# Mutating a nanobody against a Sphingomonas DUF2188 domain-containing protein

Target sequence: MSAYRVYCLDGAGKVWAAEWIDAESDSAAIEAAGQFKKAVRCEVWQGQRLVGRVDISPNGAKDE

Starting nanobody binder, numbered sequentially along its chain: QVQLVESGGGLVQAGGSLRLSCAASGRITDDYIIAWFRRAPGKEREFVAAILLRLDVKYYTDSVKGRFTISRDHAKNTVSLQMNSLRPEDTAVYYCAAGLDFSPDDEDYDSWGQGTRVTVSA

Computed backbone of the complex, before any changes:
Amino acid sequence: MSAYRVYCLDGAGKVWAAEWIDAESDSAAIEAAGQFKKAVRCEVWQGQRLVGRVDISPNGAKDE
Amino acid sequence: QVQLVESGGGLVQAGGSLRLSCAASGRITDDYIIAWFRRAPGKEREFVAAILLRLDVKYYTDSVKGRFTISRDHAKNTVSLQMNSLRPEDTAVYYCAAGLDFSPDDEDYDSWGQGTRVTVSA
Repeated sequence: MSAYRVYCLDGAGKVWAAEWIDAESDSAAIEAAGQFKKAVRCEVWQGQRLVGRVDISPNGAKDE
Repeated sequence: QVQLVESGGGLVQAGGSLRLSCAASGRITDDYIIAWFRRAPGKEREFVAAILLRLDVKYYTDSVKGRFTISRDHAKNTVSLQMNSLRPEDTAVYYCAAGLDFSPDDEDYDSWGQGTRVTVSA
């Protein structure tokens, strides 16, 4: 179980939220970031390491 | 439709511990997020913690991180909130909620329990 920082962006590219999550692995963290469904895109970080980026379903947001 | 029932609330001294449980009935898939919220007297309901059941990914508000642990018991279809190092400001009615969005906003959760009262005395 490790801490990850998730930055979620809106359609204008502004950081809408920054959250801490605890996940068992990089892949779990990335997949869970996809559940911030009001965001357009999220970035997942561990310290200074960019773990990955996630494009979100458009339930709360439309076209990028 | 999911029905949720909280239990485990009570009166405890500051520095003490309580364990809250949220029992889910009805159909819950692993895609659900189960969250705890709380409402202190005279305040708005606020987010405490959430768990994405499928991935065991946990999300905490800053004021409880390191003190509270959310966890799932697959065998009993329950989610628990272990509350350690309790402070008087943790006094509130605690609610569990279920939804499909990982969110600190109570408007994003579809099902709610009735609440269980926690009182932390100085």

All structures and binding effects here are computed predictions, with no experimental measurement behind them.

## Trial 1: histidine in place of Tyr59

Q: In the binder's CDR2, Tyr59 hydrogen-bonds to target Glu19 and rests against it and target Phe36. Give a verdict on histidine: tighter, looser or the same predicted binding?

A: About the same, so the starting design remains the current lead. Histidine loses target Phe36 but keeps the Glu19 contacts, which may suffice.

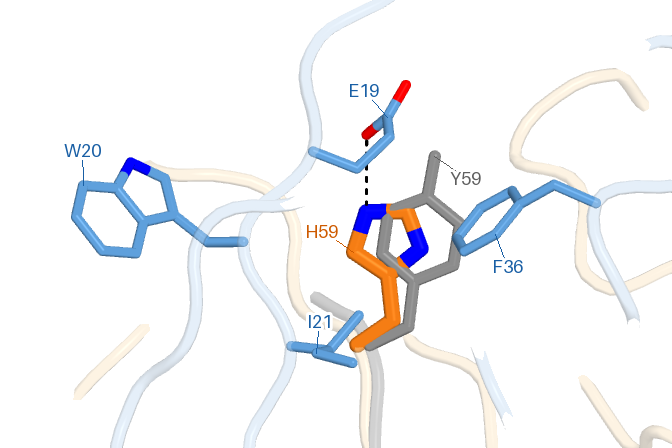
Histidine in place of Tyr59 near target Glu19 and Phe36, with the old side chain gray, the new one orange and target residues blue. Here and below, any dashes link polar atoms that lie close in one sampled model; the text follows the consensus of the predictions, so the two can differ.

## Trial 2: glutamate in place of Asp101

Q: Binder Asp101, in CDR3, lies against target Lys37. Say what a longer acid does to the modelled interaction.

A: Nothing notable, and the mutation is not kept. Glutamate still meets target Lys37, suggesting that either length fits beside this positive charge.

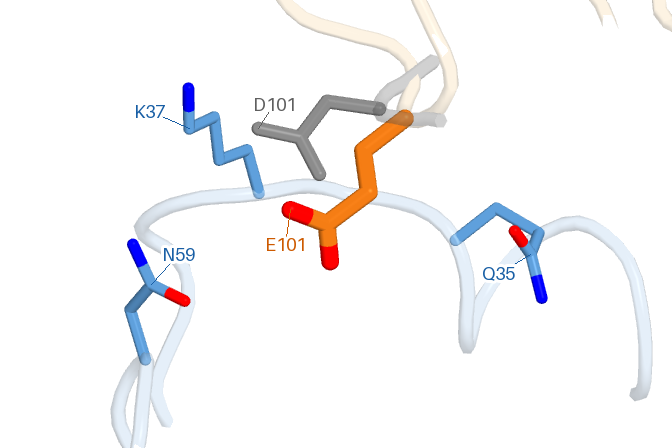
Glutamate in place of Asp101, near target Gln35 and Lys37.

## Trial 3: glutamine in place of Ile33

Q: Binder Ile33, in CDR1, has no consistent target contact. What does glutamine do to the predicted strength of the complex?

A: It weakens it, and no reliable bound arrangement emerges. Contacts do not explain this; perhaps the hydrophobic isoleucine supports the binding loops.

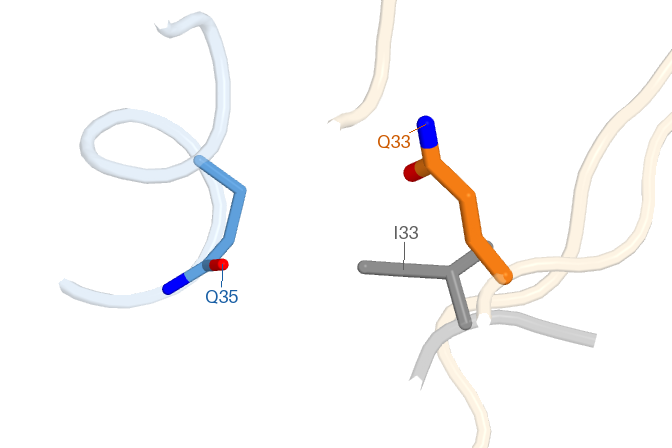
Glutamine in place of Ile33, with target Gln35.

## Trial 4: glycine in place of Asp56

Q: Binder Asp56, in CDR2, sits near the similarly charged target Glu24. Could you tell me whether the glycine variant loses or gains predicted affinity?

A: It gains, becoming the current lead. Gly56 only grazes target Met1, while binder Tyr59 moves its hydrogen bond from target Glu19 to the backbone of target Ala32. Reduced repulsion or a more flexible backbone may be responsible.

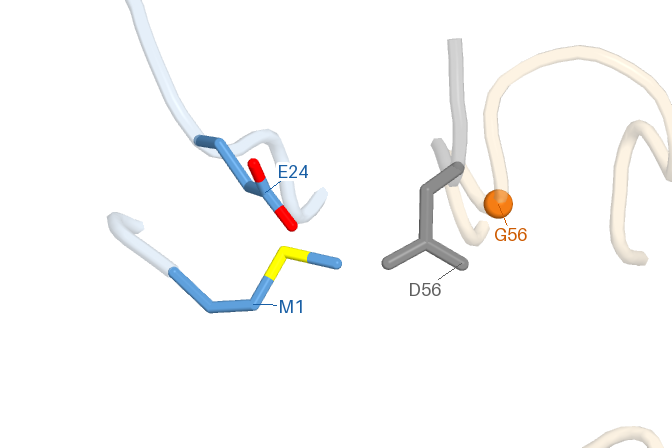
Glycine in place of Asp56, near target Met1 and Glu24.

## Trial 5: aspartate in place of Gly56, tryptophan in place of Tyr109

Q: Binder Gly56 grazes target Met1, and CDR3's Tyr109 has no lasting target contact. Should I worry that these mutations will wreck binding?

A: No, predicted binding improves, and this becomes the current lead. Asp56 leans on target Met1, again near Glu24. Trp109 is now the only difference from the start, so it accounts for the gain over that design. It makes no persistent target contact and may act indirectly: binder Leu100 gains a backbone hydrogen bond to target Gln35.

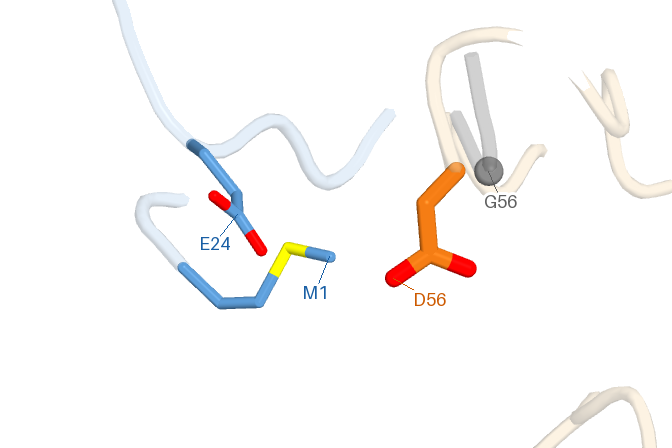
Aspartate in place of Gly56, near target Met1 and Glu24.

## Trial 6: valine in place of Phe102

Q: Binder Phe102, in CDR3, presses on target Glu19 and Phe36 and forms backbone hydrogen bonds with target Gln35 and Lys37. Is predicted binding with valine tighter, looser or the same?

A: Much looser. Valine keeps those bonds and touches target Gln35 and Phe36, but not Glu19. Binder Leu100, Pro104 and Asp108 also lose contacts, suggesting that the smaller side chain unsettles CDR3 in this background.

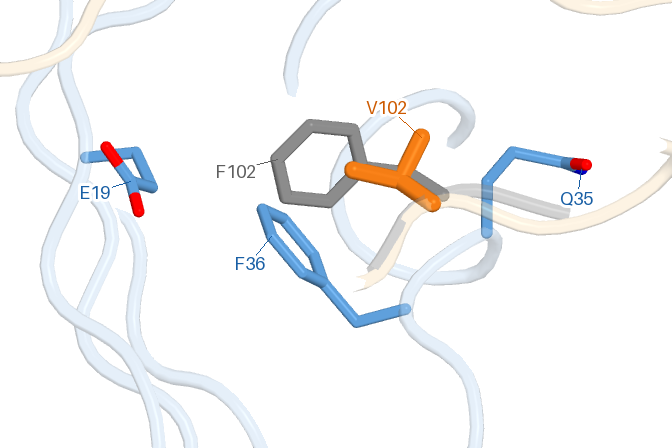
Valine in place of Phe102, near target Glu19, Gln35 and Phe36.

## Trial 7: aspartate in place of Leu52, asparagine in place of Arg54

Q: In CDR2, Leu52 rests on target Ala32, and Arg54 forms a salt bridge with target Glu31. Say what these mutations do to the modelled interaction.

A: They loosen it greatly. Asp52 hardly reaches target Gln35, and Asn54 finds no steady partner. Losing hydrophobic packing and a complementary charge probably suits this target helix poorly, though neither mutation is isolated.

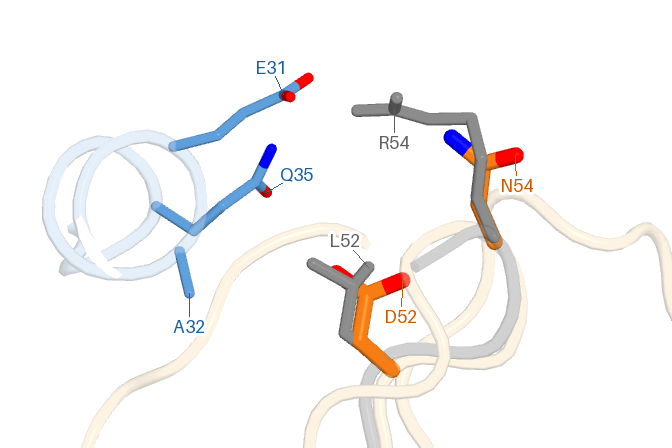
Aspartate in place of Leu52 and asparagine in place of Arg54, near target Glu31, Ala32 and Gln35.

## Trial 8: threonine in place of Ile28, valine in place of Phe102

Q: CDR1's Ile28 has no regular target contact, while binder Phe102 engages target Glu19, Gln35, Phe36 and Lys37. What does this pair do to the complex's predicted strength?

A: It weakens it sharply. Thr28 also lacks a partner, Val102 again misses target Glu19, and binder Val57 leaves target Ile21 and Ala23. Valine alone was similarly costly, so threonine apparently offers no rescue.

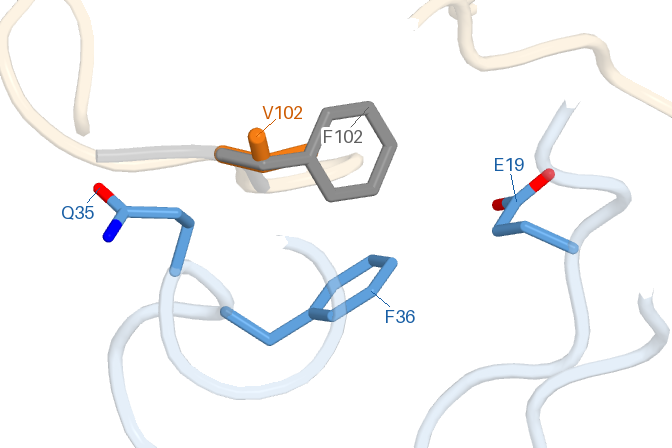
Valine in place of Phe102, beside target Glu19, Gln35 and Phe36.

## Trial 9: tryptophan in place of Asp56, tyrosine in place of Lys58

Q: In CDR2, Asp56 touches target Met1 near Glu24, and Lys58 pairs backbones with target Asp22. Does this variant lose or gain predicted affinity relative to the current lead?

A: Neither, so it is not kept. Trp56 only brushes target Met1, Asp22 and Ala23. Tyr58 keeps the backbone bond and lies against target Met1 and Asp22. Losses elsewhere, including binder Asp105's salt bridge to target Lys38, may offset that packing.

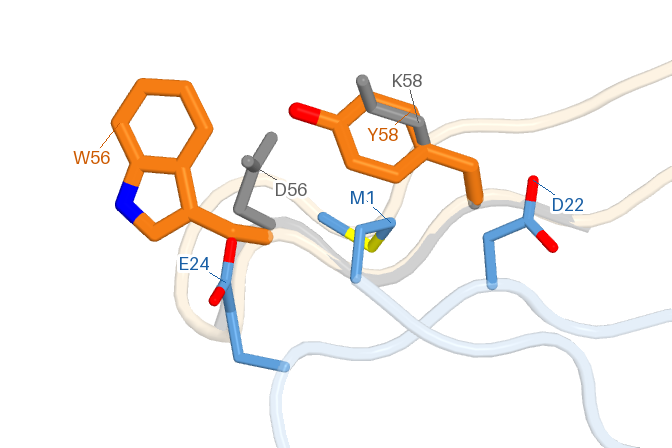
Tryptophan in place of Asp56 and tyrosine in place of Lys58, near target Met1, Asp22 and Glu24.

## Trial 10: leucine in place of Tyr59, proline in place of Asp108

Q: Binder Tyr59 now rests on target Ile21 and Phe36. CDR3's Asp108 touches target Lys37 and Lys38, with a backbone hydrogen bond to the former and a salt bridge to the latter. Should I fear for binding?

A: No, predicted binding hardly changes, and the current lead stays. Leu59 covers the same hydrophobic residues, while Pro108 retains only packing against target Lys37. A new salt bridge from binder Asp101 to that lysine may compensate.

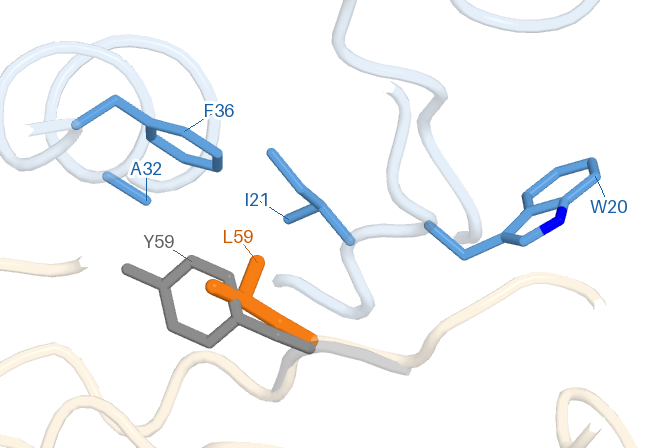
Leucine in place of Tyr59, near target Ile21, Ala32 and Phe36.

## Trial 11: glycine in place of Asp56, valine in place of Phe102

Q: Binder Asp56 touches target Met1 near Glu24; binder Phe102 engages target Glu19, Gln35, Phe36 and Lys37. Give a verdict on the combination: tighter, looser or the same predicted binding?

A: Much tighter, and both mutations join Trp109 in the current lead. Gly56 skims target Met1. Val102 sits against target Gln35 and Phe36, keeping the backbone bond to Gln35, and binder Tyr59 gains packing and a hydrogen bond at target Ala32.

Only Gly56 separates this variant from trial 6, so glycine makes a large difference when valine is present. Perhaps it lets CDR2 settle in a way that suits the smaller CDR3 residue, though the contacts do not fully explain the reversal.

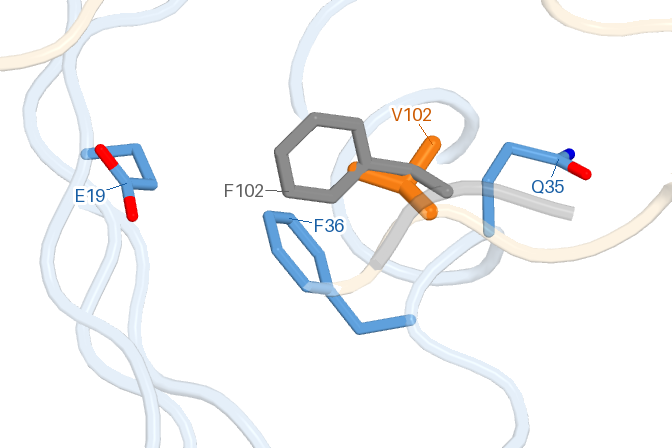
Valine in place of Phe102, with target Glu19, Gln35 and Phe36.

## Trial 12: phenylalanine in place of Tyr59, aspartate in place of Ser103

Q: Binder Tyr59 covers target Ile21, Ala32 and Phe36, hydrogen-bonding to Ala32's backbone. CDR3's Ser103 touches target Trp16. Say what the mutations do to the modelled interaction.

A: They loosen it greatly. Phe59 keeps the packing but lacks the hydrogen-bonding hydroxyl. Asp103 leaves target Trp16 for a salt bridge with target Lys38, while binder Asp101 loses its own bridge there. The acids may be competing, but either mutation could carry the cost.

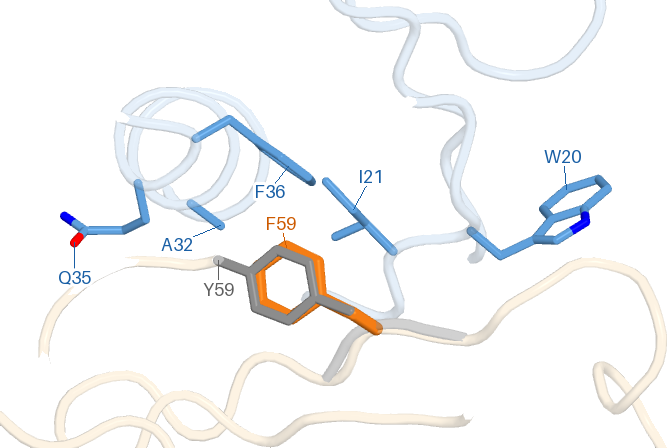
Phenylalanine in place of Tyr59, near target Ile21, Ala32 and Phe36.

## Trial 13: threonine in place of Leu52

Q: Binder Leu52 now leans on target Gln35. What does threonine do to the predicted strength of the complex?

A: It weakens it. The shorter, more polar Thr52 holds no steady contact, and binder Arg54 and Leu55 both lose target Glu31. Leucine's bulk probably helps seat CDR2 against the helix.

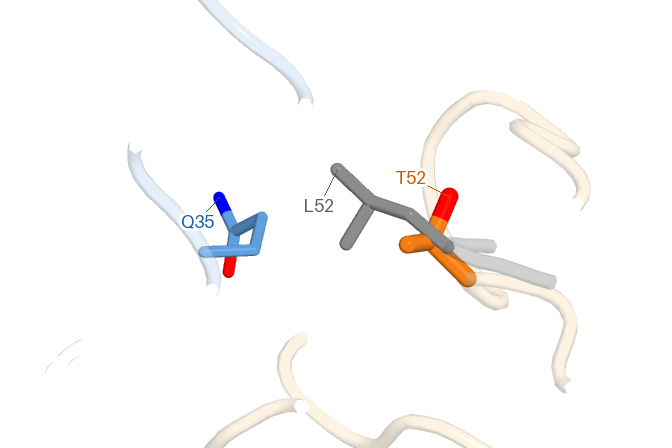
Threonine in place of Leu52, near target Gln35.

## Trial 14: lysine in place of Arg54, phenylalanine in place of Ser103

Q: Binder Arg54 bridges to target Glu31, and binder Ser103 touches target Trp16. Could you tell me whether this variant loses or gains predicted affinity?

A: It loses heavily, with no trustworthy placement on the target. Lysine keeps the charge but changes its geometry, and phenylalanine may crowd the serine's site; both explanations are speculative.

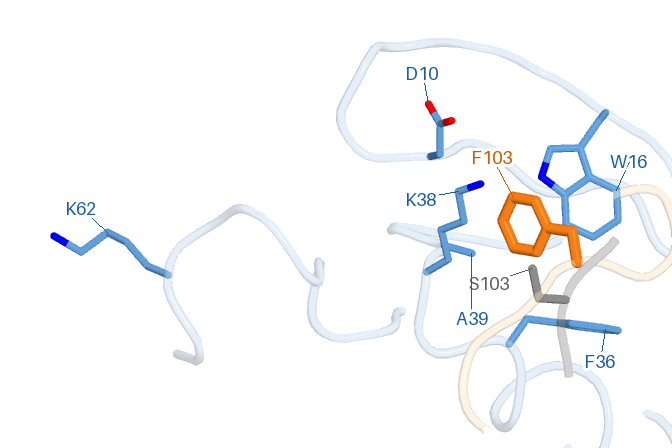
Phenylalanine in place of Ser103, with target Trp16, Phe36 and Lys38.

## Trial 15: isoleucine in place of Lys58, glutamine in place of Leu100

Q: Backbone hydrogen bonds join CDR2's Lys58 to target Asp22 and CDR3's Leu100 to target Lys37. I worry these mutations might spoil binding. Should I?

A: Yes, binding is predicted to worsen greatly. Ile58 keeps its bond, whereas Gln100 loses its own and merely brushes target Gln35. Binder Asp101, Pro104 and Asp105 lose contacts too, hinting at a shifted CDR3, although isoleucine may contribute.

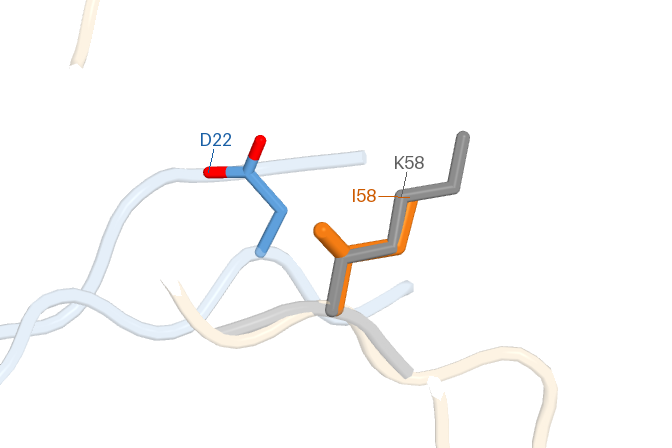
Isoleucine in place of Lys58, near target Asp22.

## Trial 16: phenylalanine in place of Val102, serine in place of Pro104

Q: In CDR3, Val102 meets target Gln35 and Phe36, and Pro104 lies on target Trp16 and Ala17. What is the verdict on predicted binding: tighter, looser or the same?

A: Much looser. Phe102 regains target Glu19 and Lys37, but Ser104 only grazes Glu19, and binder Ser103 leaves target Trp16. Proline's rigid ring may hold the loop against this strand, though its removal is not tested alone.

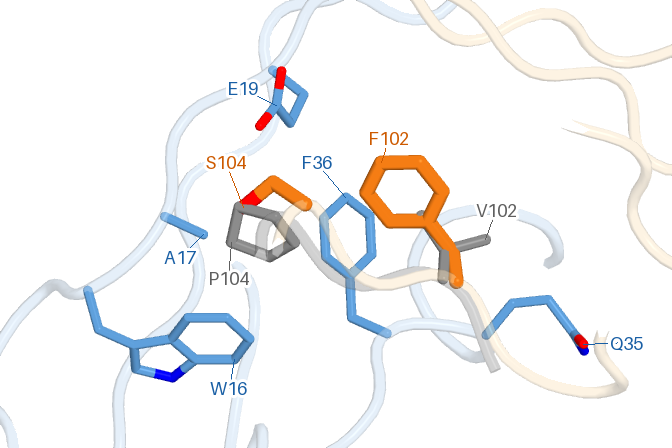
Phenylalanine in place of Val102 and serine in place of Pro104, near target Trp16, Ala17, Glu19 and Phe36.

## Trial 17: glycine in place of Ser103, glutamine in place of Glu107

Q: In CDR3, Ser103 touches target Trp16, and Glu107 forms a salt bridge with target Lys62. Say what these mutations do to the modelled interaction.

A: They loosen it severely, leaving the bound arrangement uncertain. Extra loop flexibility and the missing negative charge are both plausible causes.

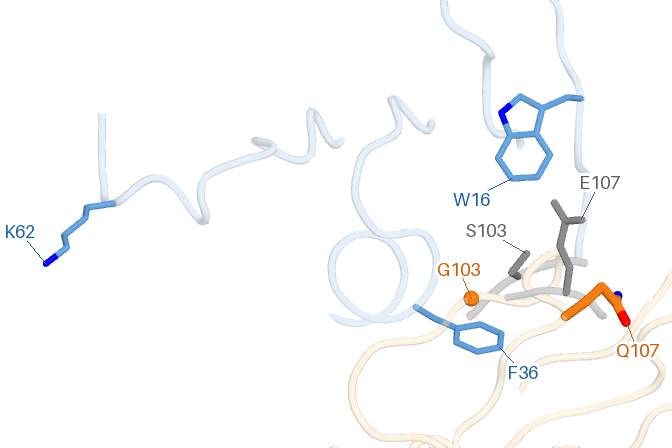
Glycine in place of Ser103 and glutamine in place of Glu107, with target Trp16, Phe36 and Lys62.

## Trial 18: serine in place of Leu52, arginine in place of Val102

Q: Binder Leu52 and Val102 both touch target Gln35, and the valine also meets target Phe36. What does this pair do to the complex's predicted strength?

A: It weakens it greatly, and the binder cannot be placed reliably. A small polar residue and a long charged one probably substitute poorly for hydrophobic packing, but their effects cannot be separated.

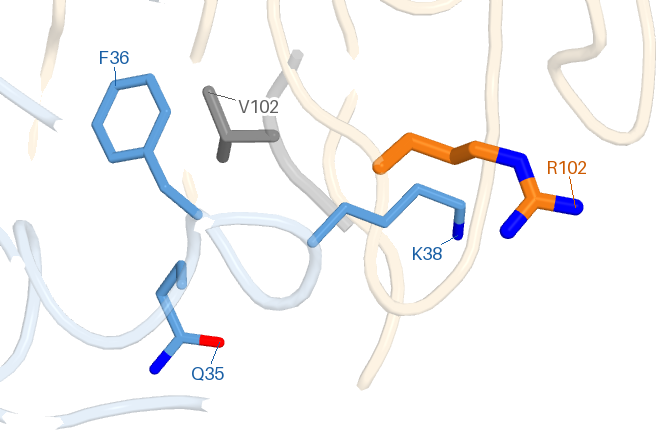
Arginine in place of Val102, overlaid on the earlier design's pose, with target Gln35, Phe36 and Lys38.

## Trial 19: phenylalanine in place of Leu52, valine in place of Tyr59

Q: Binder Leu52 touches target Gln35; binder Tyr59 covers target Ile21, Ala32 and Phe36 and hydrogen-bonds to Ala32. Does this variant lose or gain predicted affinity?

A: It loses a great deal. Phe52 reaches target Ala32 and Gln35, but Val59 touches only target Glu19. Valine seems too short to span tyrosine's patch, though the bulkier Phe52 may also disturb the fit.

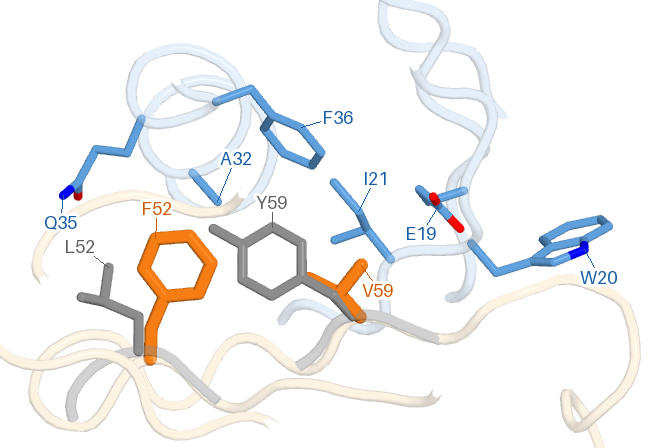
Phenylalanine in place of Leu52 and valine in place of Tyr59, near target Glu19, Ile21, Ala32, Gln35 and Phe36.

## Glycine in place of Asp56, valine in place of Phe102, tryptophan in place of Tyr109

The best design comes from trial 11 and is predicted to bind far better than the start.

Final sequence: QVQLVESGGGLVQAGGSLRLSCAASGRITDDYIIAWFRRAPGKEREFVAAILLRLGVKYYTDSVKGRFTISRDHAKNTVSLQMNSLRPEDTAVYYCAAGLDVSPDDEDWDSWGQGTRVTVSA

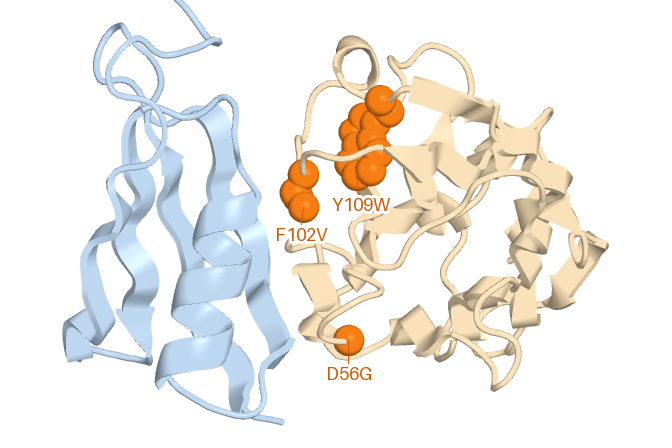
The final complex, with the target pale blue, the binder pale orange and side chains that differ from the start as orange spheres.

## What this target wants from a binder

In CDR2, the predictions favor hydrophobic side chains along the target's helix and neighboring strand: Leu52 on target Gln35, Val57 on target Ala23 and Ala32, and Tyr59 across target Ile21, Ala32 and Phe36. Earlier designs tolerate histidine or leucine at binder position 59. Binder Arg54 supplies a positive charge for target Glu31. The backbones of binder Lys58 and Tyr60 pair with target Asp22 and Trp20, while framework Asp62 and Lys65 bridge to target Arg5 and Asp22.

In CDR3, they favor compact Ser103 and Pro104 against target Trp16, with acidic residues at binder positions 101, 105, 107 and 108 facing target Lys38 and Lys62. Binder Val102 does well only alongside Gly56, and Trp109 appears to help indirectly.

The predictions argue against polar replacements for binder Ile33 and Leu52, and against Val102 with Asp56. Paired mutations also suggest caution at binder positions 54, 100, 103 and 104. Each side chain is best judged in its current surroundings, since the same residue can belong to both a poor design and the best one.